User: My target is an antibiotic biosynthesis monooxygenase from Enterobacterales: MALWQATFIFEKREYDDEFYALNKQIEQATLQSTGYLGMDSFRSADGKRLINNYYWSEREGMDASINDAHHLQAKQKSTQWIAGYQVIIAQIESTHNHQLEHPLQSFSHR
The starting nanobody is: QVQLVESGGGLVQAGGSLRLSCAASGYTFDIFLMGWYRQAPGKERELVAGINILSGSTYYADSVKGRFTISRDNAKNTVYLQMNSLKPEDTAVYYCAALVQTGTTKRYWGQGTQVTVSS

This is the structural model for those sequences.
Amino acid sequence: MALWQATFIFEKREYDDEFYALNKQIEQATLQSTGYLGMDSFRSADGKRLINNYYWSEREGMDASINDAHHLQAKQKSTQWIAGYQVIIAQIESTHNHQLEHPLQSFSHR
Amino acid sequence: QVQLVESGGGLVQAGGSLRLSCAASGYTFDIFLMGWYRQAPGKERELVAGINILSGSTYYADSVKGRFTISRDNAKNTVYLQMNSLKPEDTAVYYCAALVQTGTTKRYWGQGTQVTVSS
């Protein structure tokens, strides 16, 4: 079974009410996307970067989440909220887990 | 904060059927995914089937595709696993899980129900 990951790394500029409303809609679309397995979130050691990792068992769900109209709208306006960002889209070749709570915890053995 | 109670396990002959139930209680508002996992003696816990509570989409491990069906009853906060054409290899403790996301995803477990398939 193929597994898919999207990683979003960004540095905040400033968030307003429009950002929070749009982000909530993006989150709801992701939560409902086909094959969505969950996410984990990290900060860099200096606190400046937020790193969000999202996981799916279906490519179609990942693509639908990334291409959601609210997500595209956020990208168009991102310079007022985000100082910079990196997106990584990957198919997971293998995963291994030992006693760590993680969205892919049950998929280790690939 | 989330409590899960499984039922419906038991002893069945190979080729038989069982229906497992998992009722969620407590703070169930933020659950987005529920599923079934199983653990056989000496093995690690593995995913069997999952259902997205919000969209209704389902997922199955390859070993159970075509034999097992997961479903939900939104009014009762309950998910079901219909297990048909059972094999001795399906013998395990079956655990219900619920996933909540308010940031990083958190998983809650039930206490498990034994399924034993005799040859």
How does it sit?

Advisor: All structures and binding outcomes here are computed, not measured. Nanobody numbering is sequential, rather than by an antibody scheme.

The binder's F32 in CDR1 rests on target L31 and Y36 through G38. In CDR2, N52 and S55 hydrogen-bond to the backbone of the helical target residues L31 and Q32. In CDR3, Q101 bonds to target Y36, T104 and T105 follow the target's L37–S41 strand, and R107 bonds to Q105 in a target loop.

User: Does N52D+S55Y+L99I tend to improve or spoil binding?

Advisor: It is predicted to spoil it badly, leaving no reliable pose. Aspartate cannot donate a hydrogen bond as N52 can, tyrosine is much bulkier than S55, and L99 in CDR3 only grazed target L37. The three effects cannot be separated.

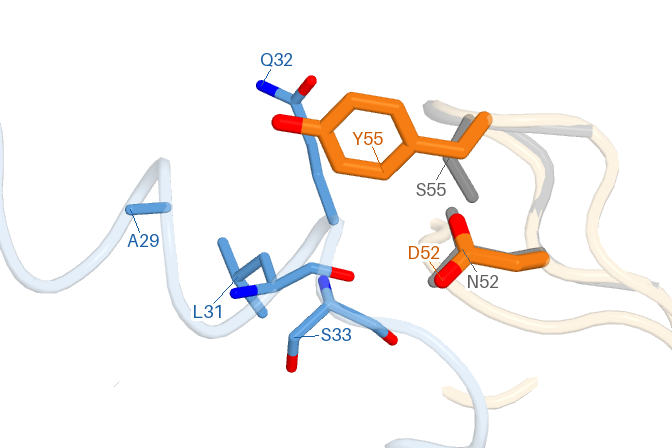
S55Y and N52D overlaid on the starting pose near target L31, Q32 and S33, with old side chains gray, new ones orange and target residues blue. Throughout, dashed lines are the polar contacts of just the one model drawn; the text follows the consensus of the predictions, so the two can differ.

User: I'm tempted to drop R107F. Would I miss a better binder?

Advisor: No, predicted binding declines steeply. Phenylalanine cannot make arginine's side-chain hydrogen bond to target Q105, and the model finds no convincing alternative fit.

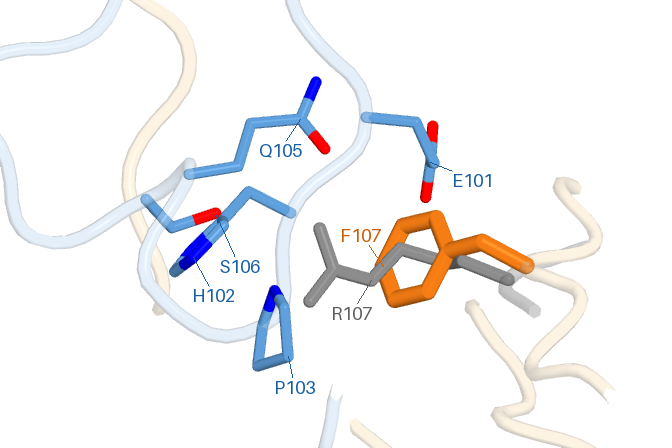
R107F overlaid on the starting pose near target E101, H102, P103 and Q105.

User: Is binding diminished in V100T+K106R+R107F?

Advisor: No, it is predicted to be enhanced, making this the current lead. The binder's F107 now lies against target E101, H102, P103 and Q105, and its backbone bonds to E101. R106 brushes E101, while T100 has no stable contact. Since R107F fared poorly alone, it apparently needs one or both companions.

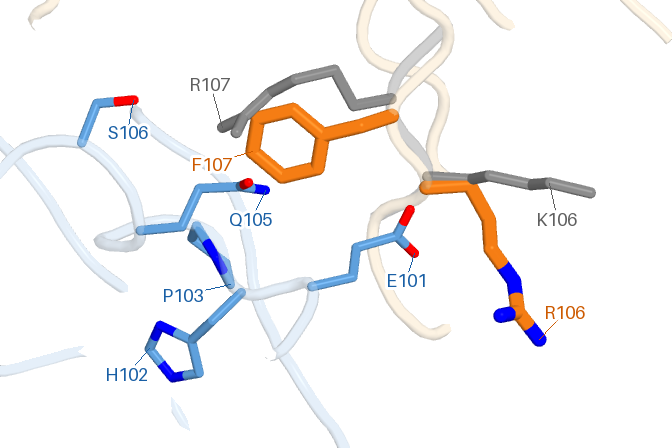
R107F and K106R near target E101, H102, P103 and Q105.

User: Would S55I+T104D+F107L disrupt binding?

Advisor: Yes, severely in the prediction, which settles on no pose. The binder loses the S55 hydroxyl beside target Q32, gains a negative charge beside target D40, and gives up the ring at 107. Any of these could contribute.

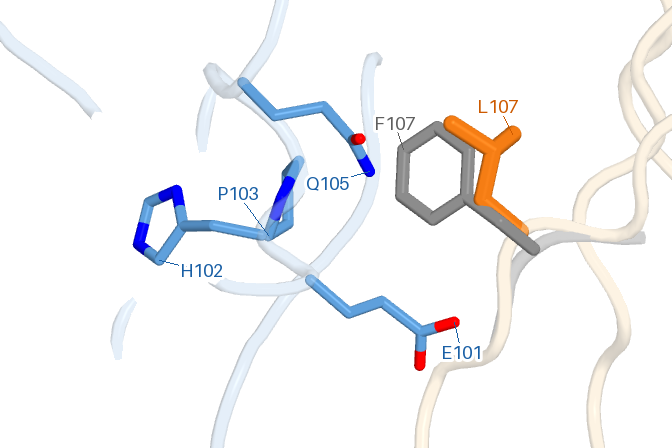
F107L overlaid on the lead's pose near target E101, H102, P103 and Q105.

User: Does N52I tend to help or hurt?

Advisor: It is predicted to hurt greatly. Isoleucine cannot replace asparagine's hydrogen bond to the target L31 backbone, and no dependable pose emerges in this background.

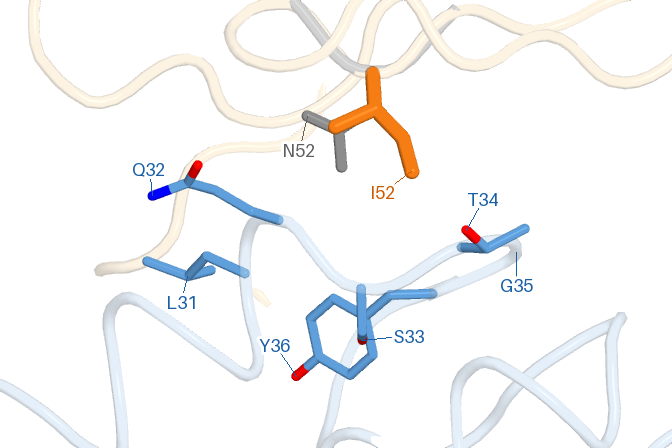
N52I overlaid on the lead's pose near target L31, Q32 and Y36.

User: Would skipping T104S cost me a better binder?

Advisor: No, expected binding falls sharply, with no trustworthy placement. The binder's T104 touched target D40 and bonded to the S41 backbone. Serine keeps the hydroxyl, so the missing methyl may matter for packing or loop shape.

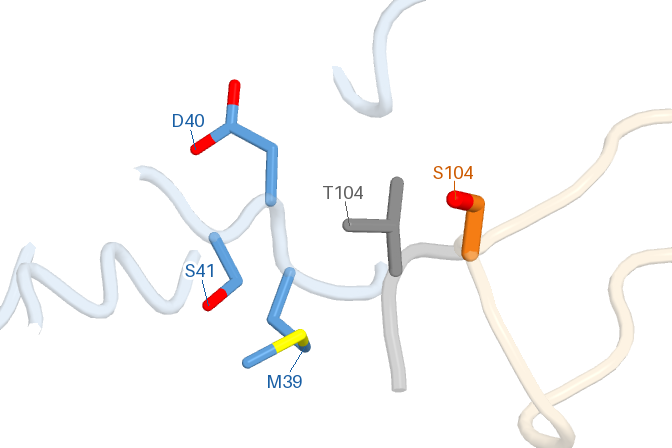
T104S overlaid on the lead's pose near target M39, D40 and S41.

User: Is binding weaker with F32I+G103I+R106K?

Advisor: Yes, the model makes it far weaker and cannot place it reliably. The binder's F32 ring covered target L31, Y36 and L37, which isoleucine may not reach as well. Replacing G103, near target E27 and M39, could crowd CDR3, and R106 reverts to lysine. No single culprit is isolated.

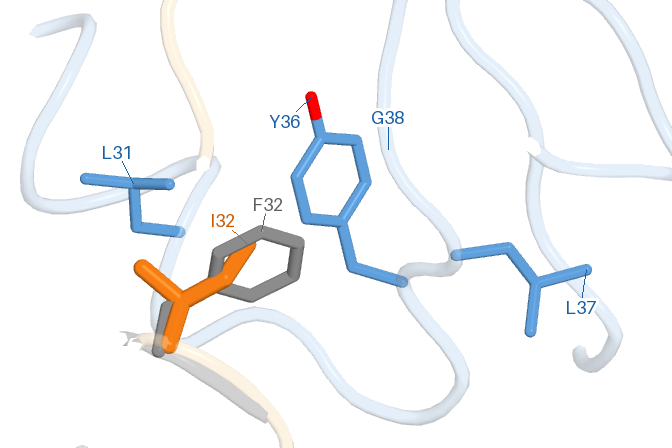
F32I overlaid on the lead's pose near target L31, Y36, L37 and G38.

User: Would R106E+F107L upset binding?

Advisor: Yes, a large loss is predicted, without a credible pose. Glutamate may repel target E101, and leucine offers the neighboring target loop less surface than phenylalanine did.

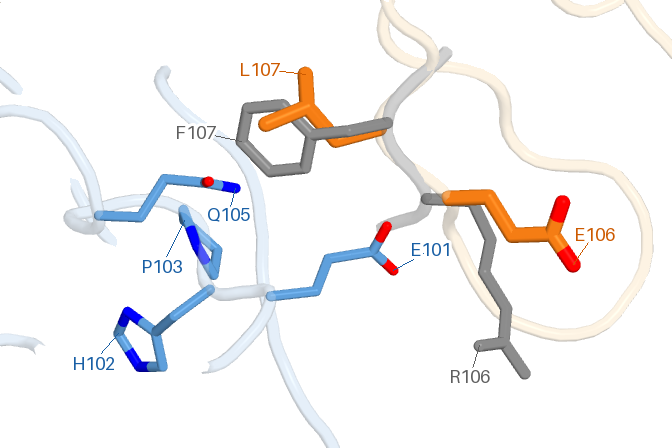
F107L and R106E overlaid on the lead's pose near target E101, H102, P103 and Q105.

User: Does T28I improve or spoil binding?

Advisor: It is predicted to spoil it heavily, and the pose becomes uncertain. T28 in the binder's CDR1 has no lasting contact with the target, so the contacts do not explain this.

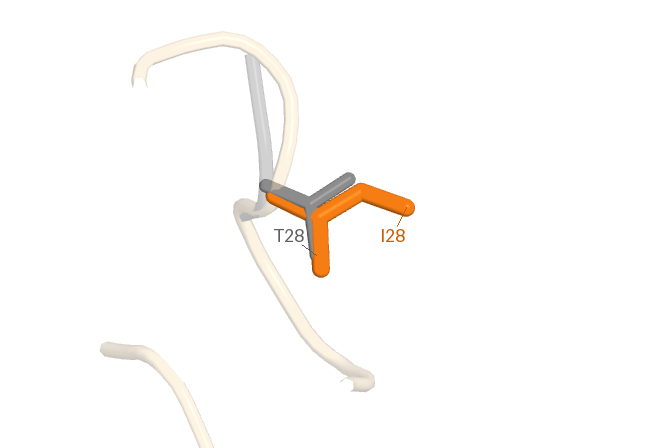
T28I overlaid on the lead's pose, with no target residue close enough to draw.

User: I'm tempted to drop L33N+N52I. Would I miss a better binder?

Advisor: Yes, keep it; it is predicted to bind better and becomes the current lead. The binder's L33 only skimmed target Y36, whereas N33 hydrogen-bonds to its backbone. I52 trades the bond to target L31 for packing against Q32 and Y36. N52I alone fared badly on the same lead, so N33 may supply the anchor that makes the trade worthwhile.

Elsewhere, binder L54 leaves target L31, binder S57 meets target T34, and framework L47 touches target M1 and makes a backbone bond with S106.

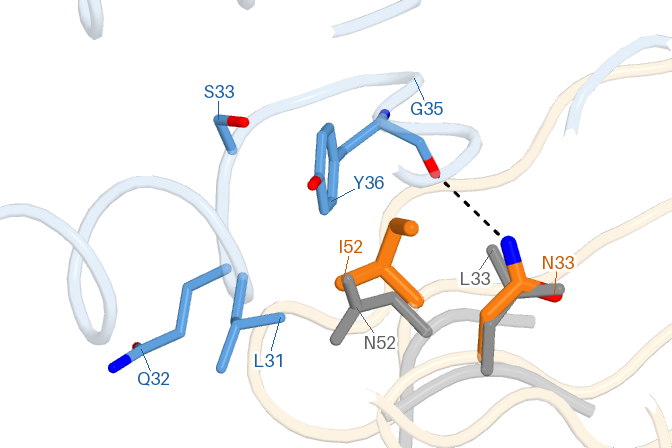
N52I and L33N near target L31, Q32, G35 and Y36.

User: Is binding diminished in N33K+R106E+F107W?

Advisor: Yes, drastically by prediction, with no clear pose. Three contacts are altered together: N33's bond to target Y36, the salt bridge R106 makes with target E101 in this lead, and F107's fit against the loop, where tryptophan may be too large.

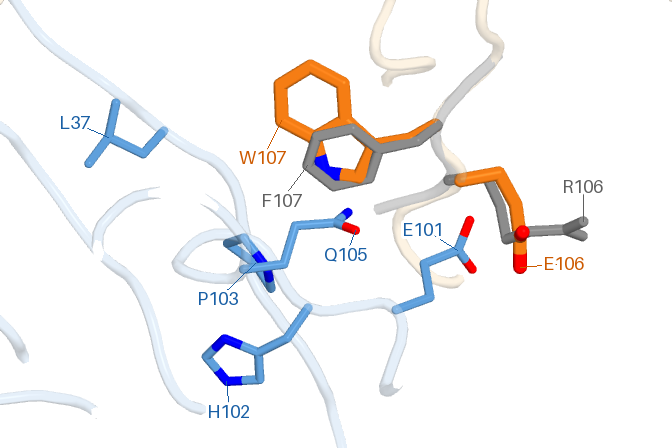
F107W and R106E overlaid on the lead's pose near target E101, H102, P103 and Q105.

User: Would F29S disrupt binding?

Advisor: No, it enhances predicted binding and gives the new current lead. Neither side chain at this CDR1 position holds a contact with the target, though binder T104 gains a bond to the target M39 backbone. The effect is presumably indirect, perhaps through loop shape.

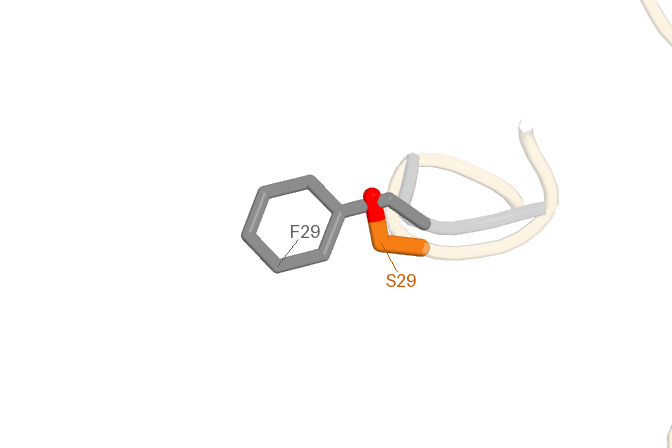
F29S, with no target residue close enough to draw.

User: Does S57G+F107P tend to help or hurt?

Advisor: It hurts greatly in the model, and no firm pose remains. Glycine removes the binder side chain touching target T34. Proline lacks both the aromatic ring and a backbone NH, so it could undo the packing and bonding around target E101.

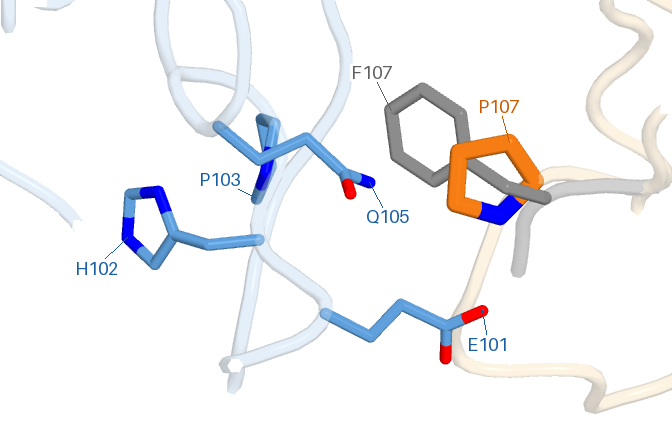
F107P overlaid on the lead's pose near target E101, H102, P103 and Q105.

User: If I leave out Q101F, do I miss a better binder?

Advisor: No, predicted binding drops a long way. The binder's F101 still touches target L31 and M39, but loses glutamine's packing and hydrogen bond with Y36. T104's bond to target M39 also goes. Despite its hydrophobic neighbors, this spot seems to need a polar tip.

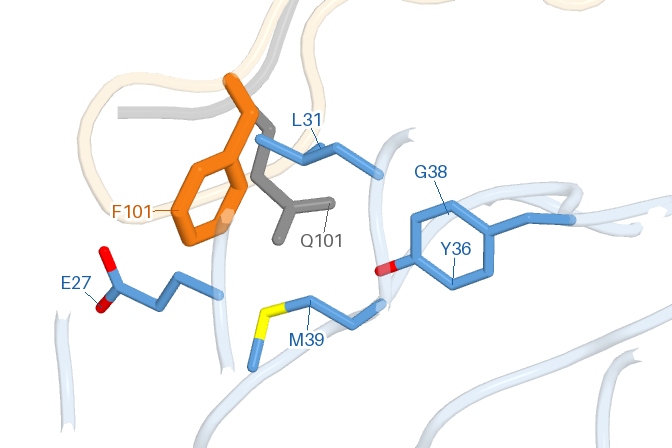
Q101F near target L31, Y36 and M39.

User: Is binding reduced in S55R+Y59N+F107L?

Advisor: Yes, it is predicted to be lower. R55 still touches target Q32 but loses the bond to its backbone. N59 exchanges tyrosine's packing on target G35, L37 and S57 for a bond to S57 and contact with E58. L107 keeps only target Q105. Nearby contacts also shift, so the loss cannot be pinned on one mutation.

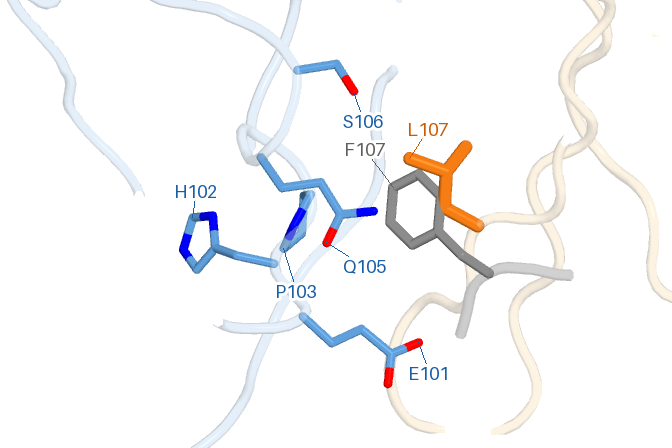
F107L near target E101, H102, P103 and Q105.

User: Would R106D disrupt binding?

Advisor: Yes, the predicted loss is large. Arginine only brushed target E101 in this lead, and aspartate makes no stable contact. The binder's F107 loses its backbone bond to E101, while T104 loses its bond to target M39 and touches D40 instead. Charge repulsion may be displacing CDR3.

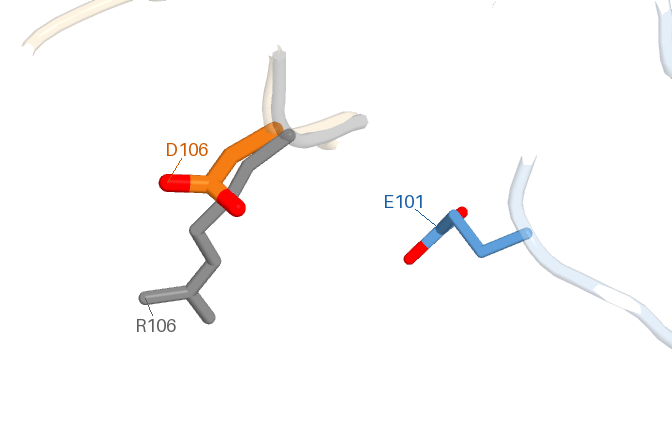
R106D near target E101.

User: Which design is best overall, and what does this target want?

Advisor: The lead from the F29S step, carrying F29S+L33N+N52I+V100T+K106R+R107F, is predicted to bind far better than the start, with moderate confidence in its interface.

Its sequence is: QVQLVESGGGLVQAGGSLRLSCAASGYTSDIFNMGWYRQAPGKERELVAGIIILSGSTYYADSVKGRFTISRDNAKNTVYLQMNSLKPEDTAVYYCAALTQTGTTRFYWGQGTQVTVSS

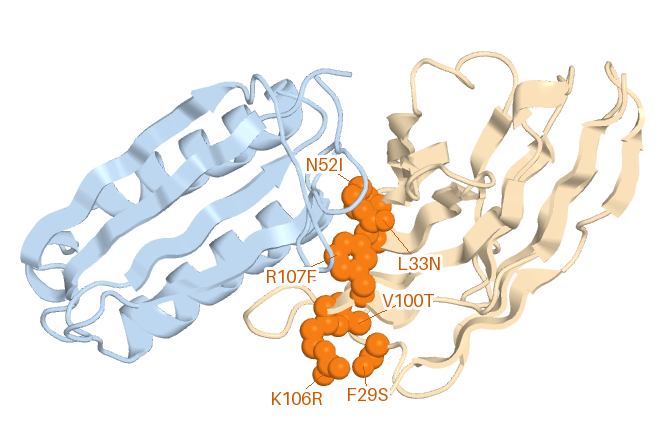
The whole final complex, with the target pale blue, the binder pale orange and side chains changed from the start as orange spheres.

Around target L31, Q32 and Y36, the predictions favor aromatic F32, small polar S55, hydrogen-bonding Q101, and hydrophobic I52 when paired with polar N33. Along the target strand, they favor T104 and T105 bonding to the M39 backbone, although T105 was never varied. At the target's E101–Q105 loop, they favor F107 alongside positively charged R106, in a design that also carries T100. Away from the interface, they prefer S29 and T28.

They disfavor an acid at binder position 106, phenylalanine at 101 and serine at 104. Leucine, tryptophan and proline at 107 also fare poorly, though only tested in combinations. Avoid introducing N52I or R107F alone, since each is favored only with its companions.